Reading a nanobody interface with a TfoX N-terminal domain protein

Our starting design is a 124-residue nanobody modelled against a TfoX N-terminal domain-containing protein from an Actinomycetes bacterium. All structures and binding effects here are computed predictions, and none is an experimental finding.

Target sequence: MAATVEELFEEVATRLVAEGAERGRMLRSEGLKAGGRFFAFAKGHELVVKLPATRVRELVDCGAGEPFRSGGRVMKEWVTLRPSSSGALTHYVAEAREFVL

Starting nanobody: QVQLQESGGGLVQAGGSLRLSCAASEHISSRYSVGWFRQAPGKEREFVAAIDGFLRSTYYADSVKGRFTISRDNAKRTQYLQMSSLKPEDTAVYYCAASPAEIDPNNFSNVAYWGQGTQVTVSS

Computed backbone of the complex, before any changes:
């Protein structure tokens, strides 16, 4: 049975909390914060991360990501991704943490 | 509009070494992942090696571990694949790849840029 993105996220989240990241609730999901700012959460097979707008556009343009919407509004610094491995998920979560620090 | 161009392919005897180069036509962010894939006659394209653009970690297909080394020089817009202890089974067209997304060994549909390929032939 393949792990869901949510399951992979929890593995990465546990490690990052041990390294000083914080948990919090975001959109009915467990998310991660650094310096009081949310940067990542996961639900089902989707990972949602905060990245610079130019990075979001790059990921959407190549087909890896989709625009993230909150309240019907496209959030320019958030992107929805579907990583297929722990490595891919770690990549995006680490990049998002750096962005918000 | 980024174009990738491989070079360094050719004919080499088993046990030999070869270095492939891949040059980009314009700057690619150091945060992009880069990698190499290969395709032998009658087979599907398969993953060889990659560098994660953010984490900087390298990873390899099991079949090439310990024999191949991937590296990149962002200032020269070039990535390399150093191949050692070559076997006839390594004969393939080698493609370089780059993407703003992570390069997935088992699902490379999100690779943004591919090179044209360079032939490597390993004779016994």
């Amino acid at each position: 049975m393949a792990a869901t993105v949510e399951e992979l996220f929890e593995e990465v989240a546990t490690r990052l909390v041990a390294e000083g990241a914080e948990r919090g609730r975001m959109l009915r999901s467990e998310g991660l914060k650094a310096g009081g700012r949310f940067f990542a959460f996961a639900k089902g097979h989707e990972l949602v991360v905060k990245l610079p707008a130019t990075r979001v556009r790059e990921l959407v343009d190549c087909g890896a990501g989709e625009p993230f919407r909150s309240g019907g509004r496209v959030m320019k610094e958030w992107v929805t991704l579907r990583p297929s491995s722990s490595g891919a998920l770690t990549h995006y979560v680490a990049e998002a943490r750096e962005f918000v620090l | 509009q980024v174009q990738l161009q491989e070079s360094g392919g050719g004919l080499v005897q088993a046990g030999g070494s070869l270095r492939l180069s891949c040059a980009a036509s314009e700057h690619i962010s150091s945060r992009y992942s880069v990698g190499w894939f290969r395709q032998a006659p009658g087979k599907e394209r398969e993953f060889v090696a990659a560098i994660d653009g953010f984490l900087r970690s390298t990873y390899y297909a099991d079949s090439v571990k310990g024999r191949f080394t991937i590296s990149r020089d962002n200032a020269k817009r070039t990535q390399y694949l150093q191949m050692s202890s070559l076997k006839p089974e390594d004969t393939a067209v080698y493609y370089c790849a780059a993407s703003p997304a992570e390069i997935d060994p088992n699902n490379f549909s999100n690779v943004a840029y591919w090179g044209q390929g360079t032939q490597v032939t390993v004779s016994s």

Residues are numbered sequentially along each chain, without an antibody numbering scheme. The nanobody sits mainly against two helical stretches of the target. From CDR1, Arg31 forms a salt bridge with target Glu98, and Tyr32 hydrogen-bonds to target Glu58. From CDR2, Asp52 hydrogen-bonds to target His91, Phe54 lies across target Ala94, Glu95 and Glu98, and Leu55 rests against target Thr90 and His91. In CDR3, Pro100, Glu102, Asp104 and Asn110 meet target Arg55, Ala88, Ser84 and Ala64, respectively, among other neighbours.

Every mutation is in the nanobody. Each mutant is made from, and compared with, the parent, meaning the best design so far.

We begin with Phe54Thr and Ala101Leu, which together render the binder far less sticky in the prediction. In the parent, Phe54 covers target Ala94, Glu95 and Glu98, while Ala101 in CDR3 just grazes target Leu59, Cys62, Ala64 and Tyr92. The mutant cannot be placed reliably. Losing the ring or crowding the alanine's space could each be responsible.

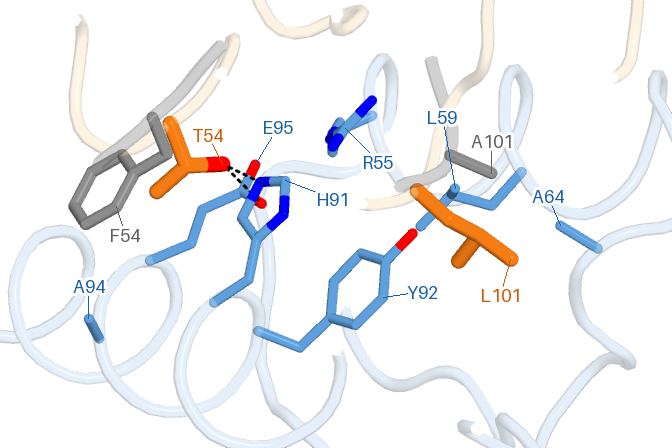
Phe54Thr and Ala101Leu near target Leu59, Tyr92, Ala94 and Glu95, with old side chains gray, new ones orange and target residues blue. Dashes in these pictures mark polar contacts in a single prediction; some don't hold up in repeat predictions, and the text doesn't count them.

After Arg31Ser, the modelled interface is plausibly less stable. Arginine reaches target Glu98 with a salt bridge, and the serine mutant has no dependable binding geometry to inspect. A short polar side chain may offer too little, in either charge or contact surface, to replace it.

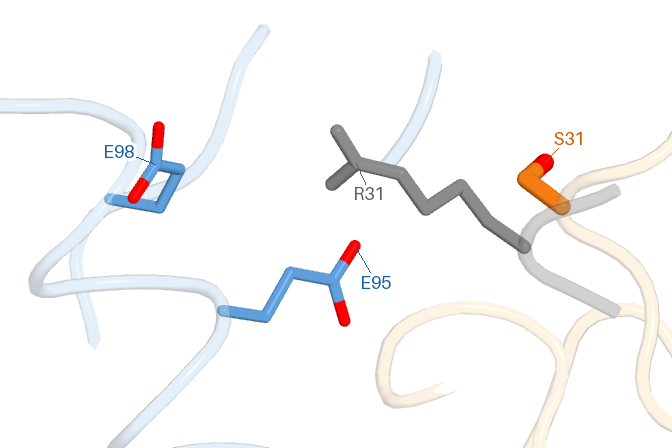
Arg31Ser with target Glu95 and Glu98.

For Asp52Tyr with Ser99Thr, the predicted result is a gain over the parent. Tyr52 gives up the aspartate's hydrogen bond to target His91 and lies against Gly87 and His91. In CDR3, Thr99 only brushes target Cys62, as serine did. Elsewhere, binder Ser57 picks up a hydrogen bond to His91, Arg31 adds a salt bridge to Glu95, and Leu55 reaches Ala94, while Tyr32 loses its packing against Glu58. This comparison alone cannot divide the credit. Both mutations go into the new parent.

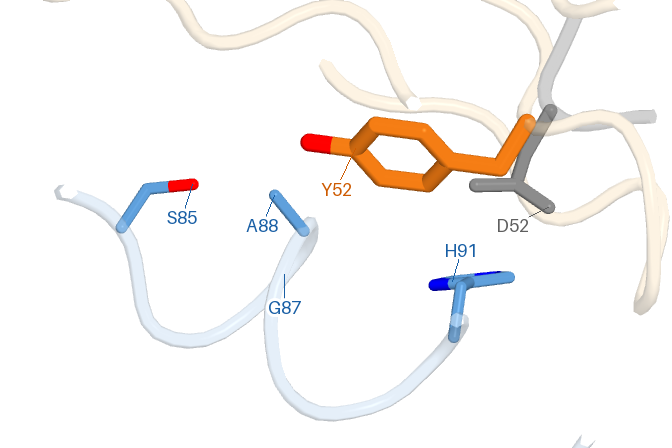
Asp52Tyr with target Ser85, Gly87, Ala88 and His91.

Under Pro100Arg, interaction with the target is predicted to be disfavoured. Pro100 nestles against target Glu58 and Cys62, and its backbone hydrogen-bonds to Arg55. The mutant's position is uncertain. Arginine might pair with Glu58, but it also brings positive charge near Arg55 and removes the ring that probably steadies CDR3.

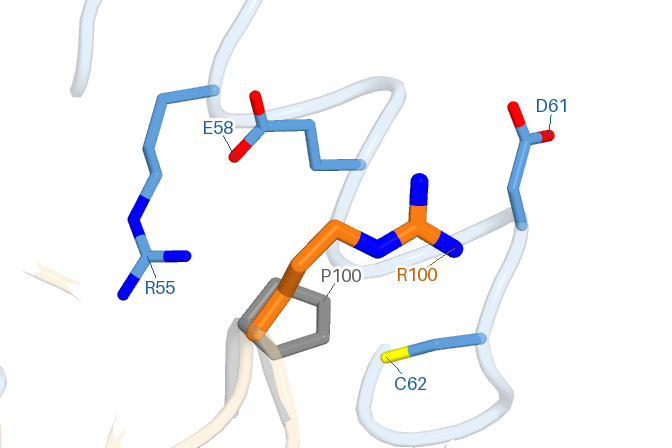
Pro100Arg with target Arg55, Glu58, Asp61 and Cys62.

With Phe54Ile, the binder is expected to underperform the parent. Of the patch formed by target Ala94, Glu95 and Glu98, isoleucine holds on to Glu95 alone. Hydrophobicity is apparently not enough. A flat ring can cover both the alanine and the carbon stems of the glutamates, which a shorter, branched side chain struggles to span.

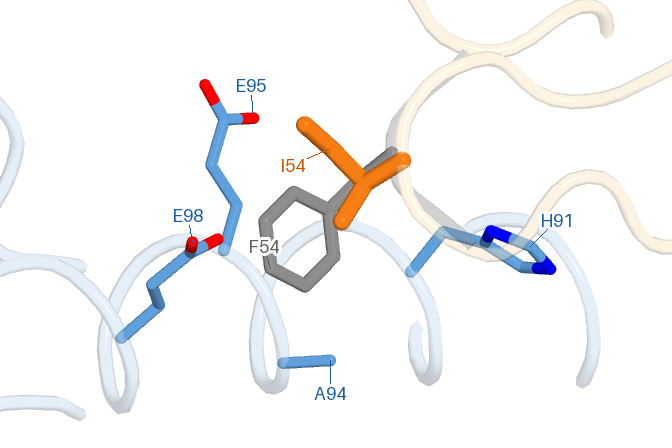
Phe54Ile with target His91, Ala94, Glu95 and Glu98.

For Pro100Gln, we'd expect binding to be much weaker than the parent's. No trustworthy complex emerges to replace the proline's fit against target Arg55, Glu58 and Cys62. Glutamine is neutral, so charge cannot account for both losses at this position. Proline's compact shape and restricted backbone are the likelier explanation.

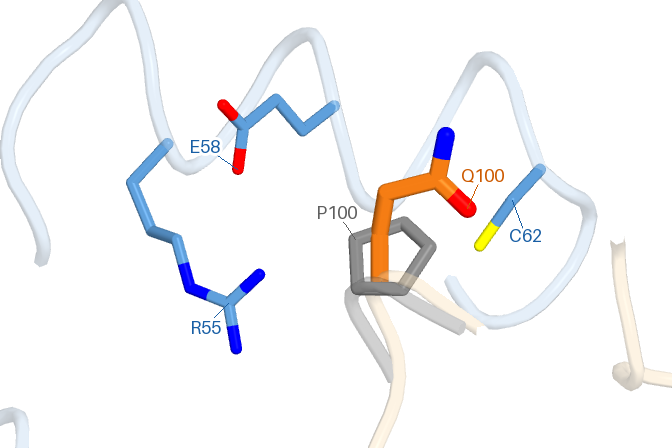
Pro100Gln with target Arg55, Glu58 and Cys62.

Together, Glu102Ser and Asn106Gly leave the modelled binder about as sticky as before. Glu102 lies against target Ala88, His91 and Tyr92, with its negative charge near Glu95. Serine removes that charge, keeps the backbone hydrogen bond to Tyr92, and bonds to His91 and the Ala88 backbone. Gly106, also in CDR3, loses the asparagine's hydrogen bond to the backbone of target Ser84. Gains and losses may cancel, and neither mutation is kept.

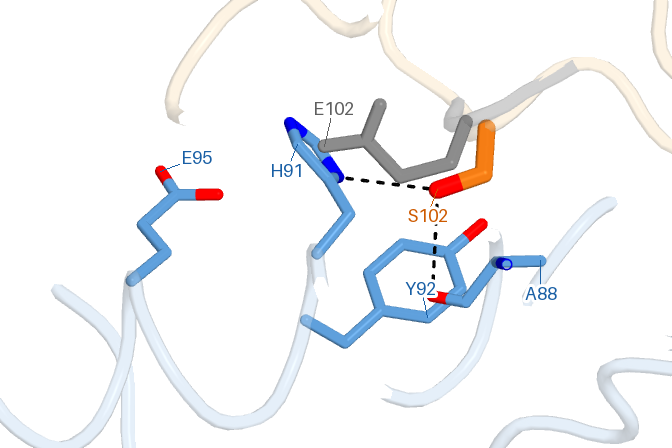
Glu102Ser with target Ala88, His91, Tyr92 and Glu95.

The computed interface after Tyr52Glu is plausibly less stable. Tyrosine leans on target Gly87 and His91, whereas glutamate hardly reaches the histidine. Binder Ser57 and Glu102 also lose contact with His91, and Leu55 with Ala94, although Tyr32 regains Glu58. A carboxylate may be poorly accommodated on this already acidic face.

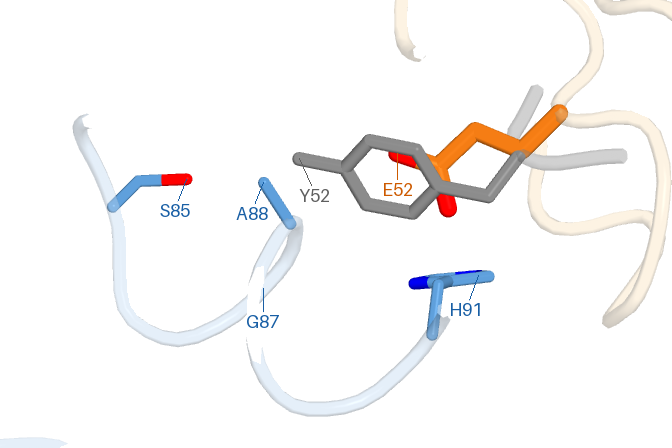
Tyr52Glu with target Ser85, Gly87, Ala88 and His91.

With Phe54Arg, the prediction is a loss relative to the parent. The new arginine forms a salt bridge with target Glu98, but binder Arg31 loses its own bridge to that residue, and the ring's packing is gone. Binder Leu55 also leaves Ala94, and Asp104 loses its bond to the Ser84 backbone. In effect, the mutant seems to spend useful surface on an ion pair it already had.

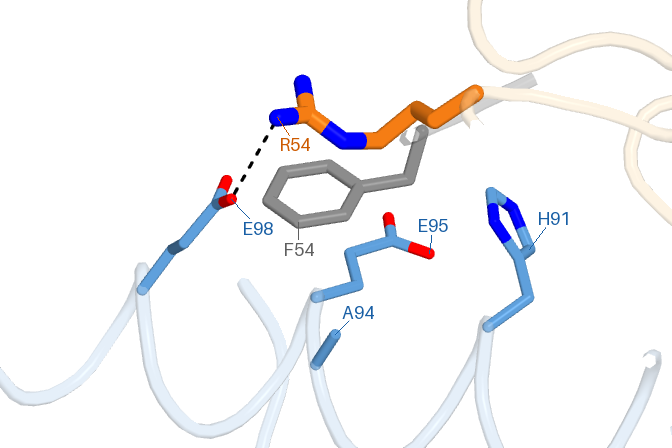
Phe54Arg with target His91, Ala94, Glu95 and Glu98.

Under the reversion Tyr52Asp, the modelled interaction is disfavoured. Aspartate recovers its hydrogen bond to target His91, but binder Ser57 and Glu102 lose their hold on that histidine, and Leu55 slips from Ala94. Because Thr99 stays in place, this comparison isolates tyrosine's predicted advantage over aspartate. Both acids fare worse here, even the one that makes a direct hydrogen bond.

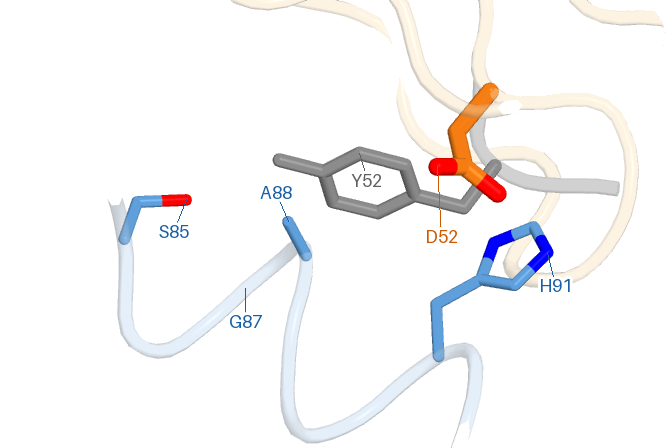
Tyr52Asp with target Ser85, Gly87, Ala88 and His91.

Carrying Tyr52Gly and Phe54Ile, the binder is predicted to fall behind the parent. Gly52 has no persistent contact, and Ile54 meets target His91 in place of Ala94, Glu95 and Glu98. The salt bridge from binder Arg31 to Glu98 also disappears. Since Phe54Ile is unfavourable by itself, we learn little about glycine.

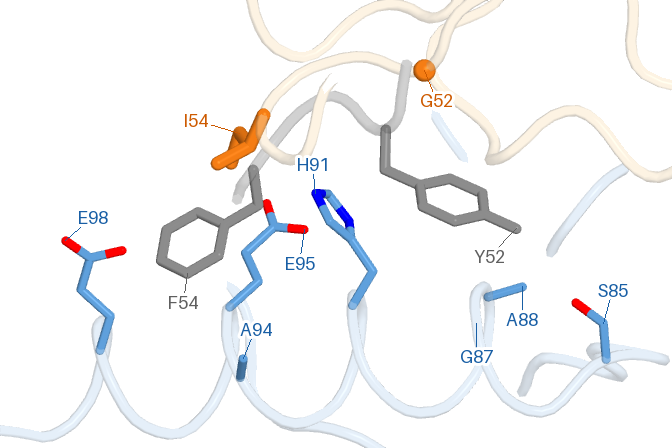
Tyr52Gly and Phe54Ile with target Gly87, His91, Ala94, Glu95 and Glu98.

For Thr99Val, we'd expect much weaker binding. Threonine makes only glancing contact with target Cys62, yet replacing its hydroxyl with a methyl leaves the complex without a reliable arrangement. The target contacts do not explain this. Perhaps the hydroxyl, which the original serine also has, helps organise CDR3 from within.

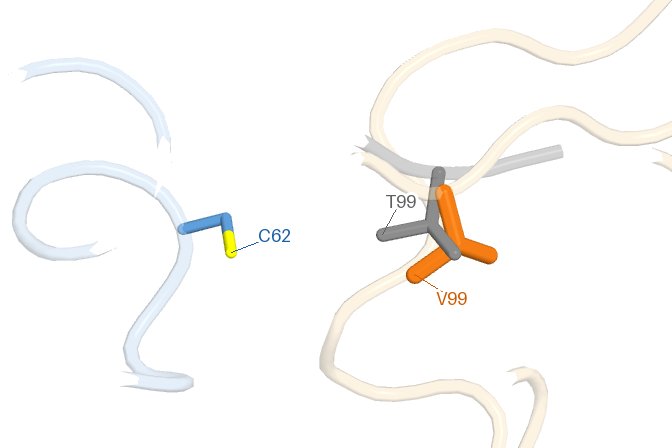
Thr99Val with target Cys62.

Asn106Leu makes the binder far less sticky in the model. Leucine cannot reproduce the asparagine side chain's hydrogen bond to the backbone of target Ser84, and the mutant has no convincing placement. Glycine also lacks that bond and was tolerated alongside Ser102, so the added nonpolar bulk or a changed loop shape may matter more than the missing bond.

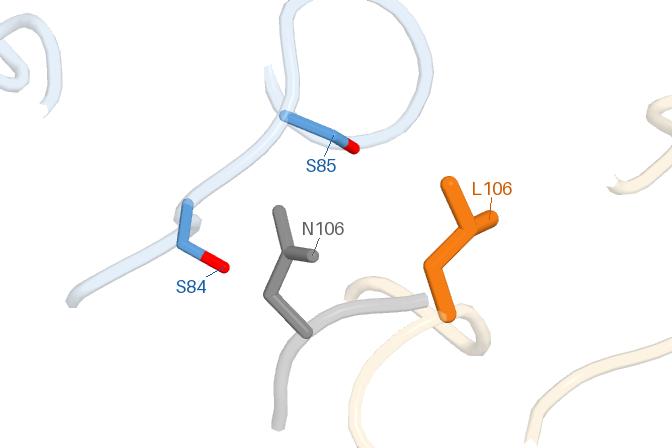
Asn106Leu, laid onto the parent's pose, with target Ser84 and Ser85.

After Phe54Ala, the predicted interface is plausibly less stable. Alanine leaves target Ala94, Glu95 and Glu98 uncovered and merely skims His91. Some distance away, binder Asp104 loses its contacts with target Ser84. The ring may therefore help seat the whole nanobody as well as cover its own patch.

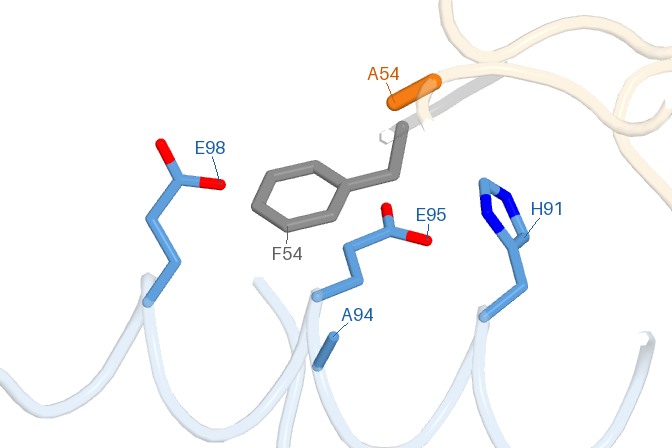
Phe54Ala with target His91, Ala94, Glu95 and Glu98.

For Glu102Tyr, the computed result is an improvement on the parent. Tyrosine preserves the packing against target Ala88, His91 and Tyr92 and the backbone hydrogen bond to Tyr92. Where glutamate set a like charge beside target Glu95, tyrosine makes a hydrogen bond. Relieving that repulsion while keeping the site filled probably outweighs the loss of binder Leu55's contact with Ala94. Tyr102 joins the parent.

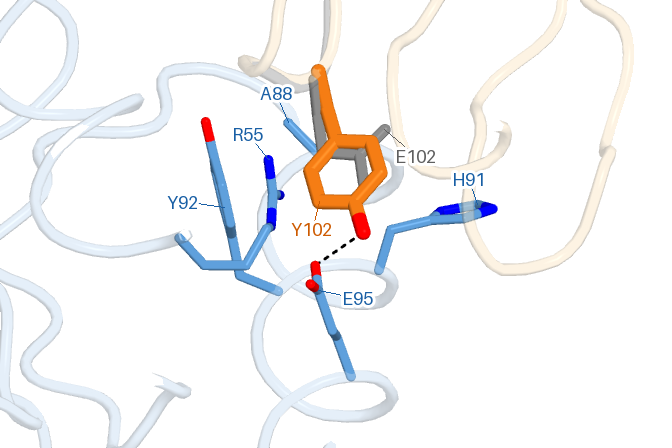
Glu102Tyr with target Arg55, Ala88, His91, Tyr92 and Glu95.

Under Tyr52Ser, interaction with the target is predicted to be favoured. Serine itself scarcely meets target His91, but binder Phe54 now lies against that histidine and bonds to it through the backbone, while Arg31 settles against target Arg55. The hydrogen bonds from binder Ser57 to His91 and Tyr102 to Glu95 are lost. A small, neutral residue may let its neighbours fit more closely without bringing in an acid's charge. Ser52 is carried forward.

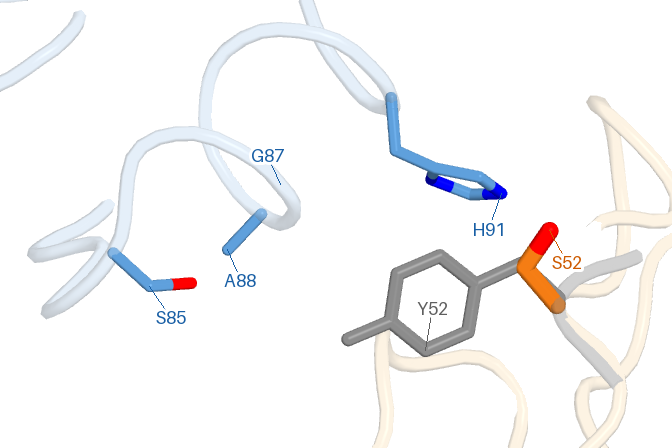
Tyr52Ser with target Ser85, Gly87, Ala88 and His91.

With Tyr102Val, the binder is expected to track the parent closely. Valine gives up target Gly87 but retains Ala88, His91 and Tyr92, including the backbone hydrogen bond. Binder Leu55 adds a backbone bond to His91, and Asn110 reaches Cys62. Uncharged packing thus seems sufficient here, even without an aromatic ring. The parent keeps tyrosine.

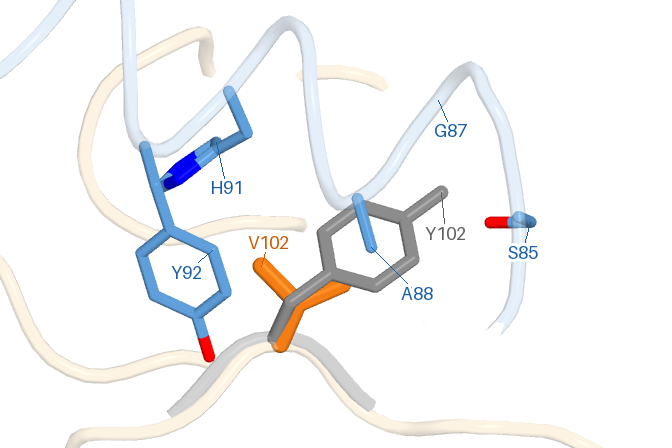
Tyr102Val with target Gly87, Ala88, His91 and Tyr92.

For Arg31Ile, we'd expect binding on par with the parent's. Isoleucine loses the salt bridges to target Glu95 and Glu98 but still rests against Arg55. Exposed ion pairs often contribute little because water competes for them. Serine's poorer showing may reflect its smaller contact surface, though it was tried in a different parent. Arg31 stays.

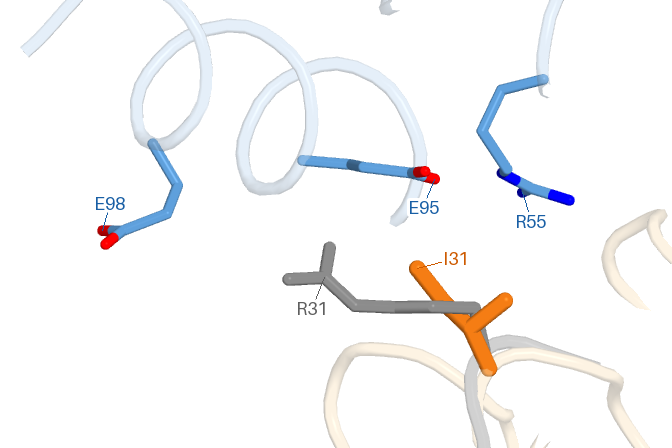
Arg31Ile with target Arg55, Glu95 and Glu98.

With Tyr102Lys, the modelled binder is far less sticky. Tyrosine fits among target Gly87, Ala88, His91 and Tyr92, while the lysine mutant yields no credible complex. Nearby Glu95 might seem to invite a positive charge, but enclosing that charge among these residues probably costs more than an ion pair could repay.

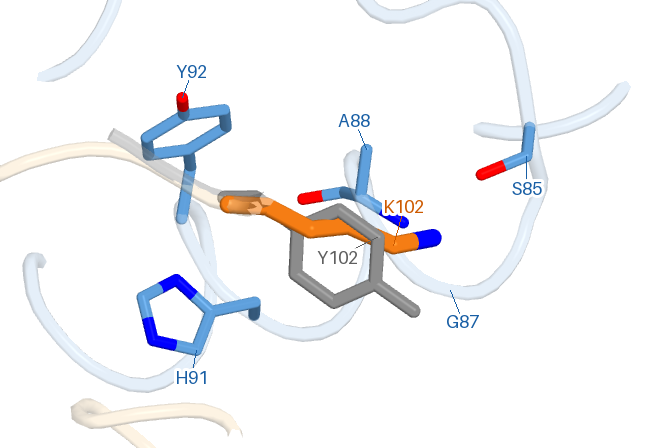
Tyr102Lys, laid onto the parent's pose, with target Gly87, Ala88, His91 and Tyr92.

The best design overall carries Asp52Ser, Ser99Thr and Glu102Tyr. It is predicted to bind far better than the start, and its interface is modelled with confidence.

Final nanobody: QVQLQESGGGLVQAGGSLRLSCAASEHISSRYSVGWFRQAPGKEREFVAAISGFLRSTYYADSVKGRFTISRDNAKRTQYLQMSSLKPEDTAVYYCAATPAYIDPNNFSNVAYWGQGTQVTVSS

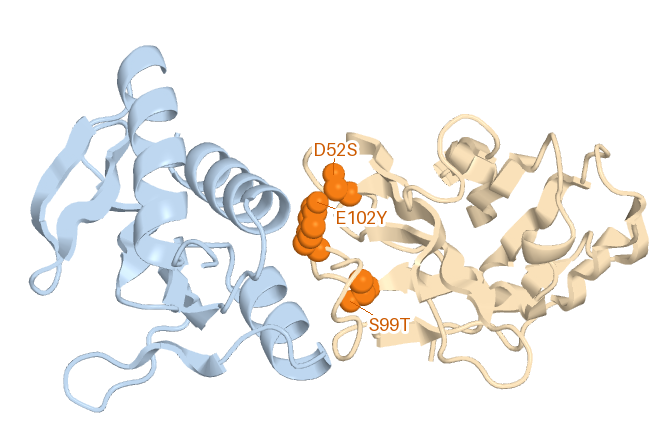
The whole final complex, with the target pale blue, the binder pale orange and side chains that differ from the start as orange spheres.

The predictions favour a binder that covers the target helix from Gly87 to Glu98 with uncharged side chains, centred on His91. Binder position 54 does best with phenylalanine's broad ring across His91, Ala94, Glu95 and Glu98, with Leu55 beside it. Position 102 suits tyrosine or valine against Ala88, His91 and Tyr92. At position 52, small, neutral serine is preferred, followed by tyrosine.

On the other target helix, the models favour Pro100 against Glu58 and Cys62, preceded by a hydroxyl-bearing residue at binder position 99. Position 31 accepts arginine or isoleucine against target Arg55, so its salt bridges appear optional. Binder Asp104 and Asn110 hold the edges at target Ser84 and Ala64, although neither was varied.

The predictions argue against acids at binder position 52, either charge at 102, and replacing Phe54 or Pro100. They also disfavour serine at 31, valine at 99 and leucine at 106. Although this face of the target is rich in glutamates, the models reward a close fit more consistently than an added positive charge.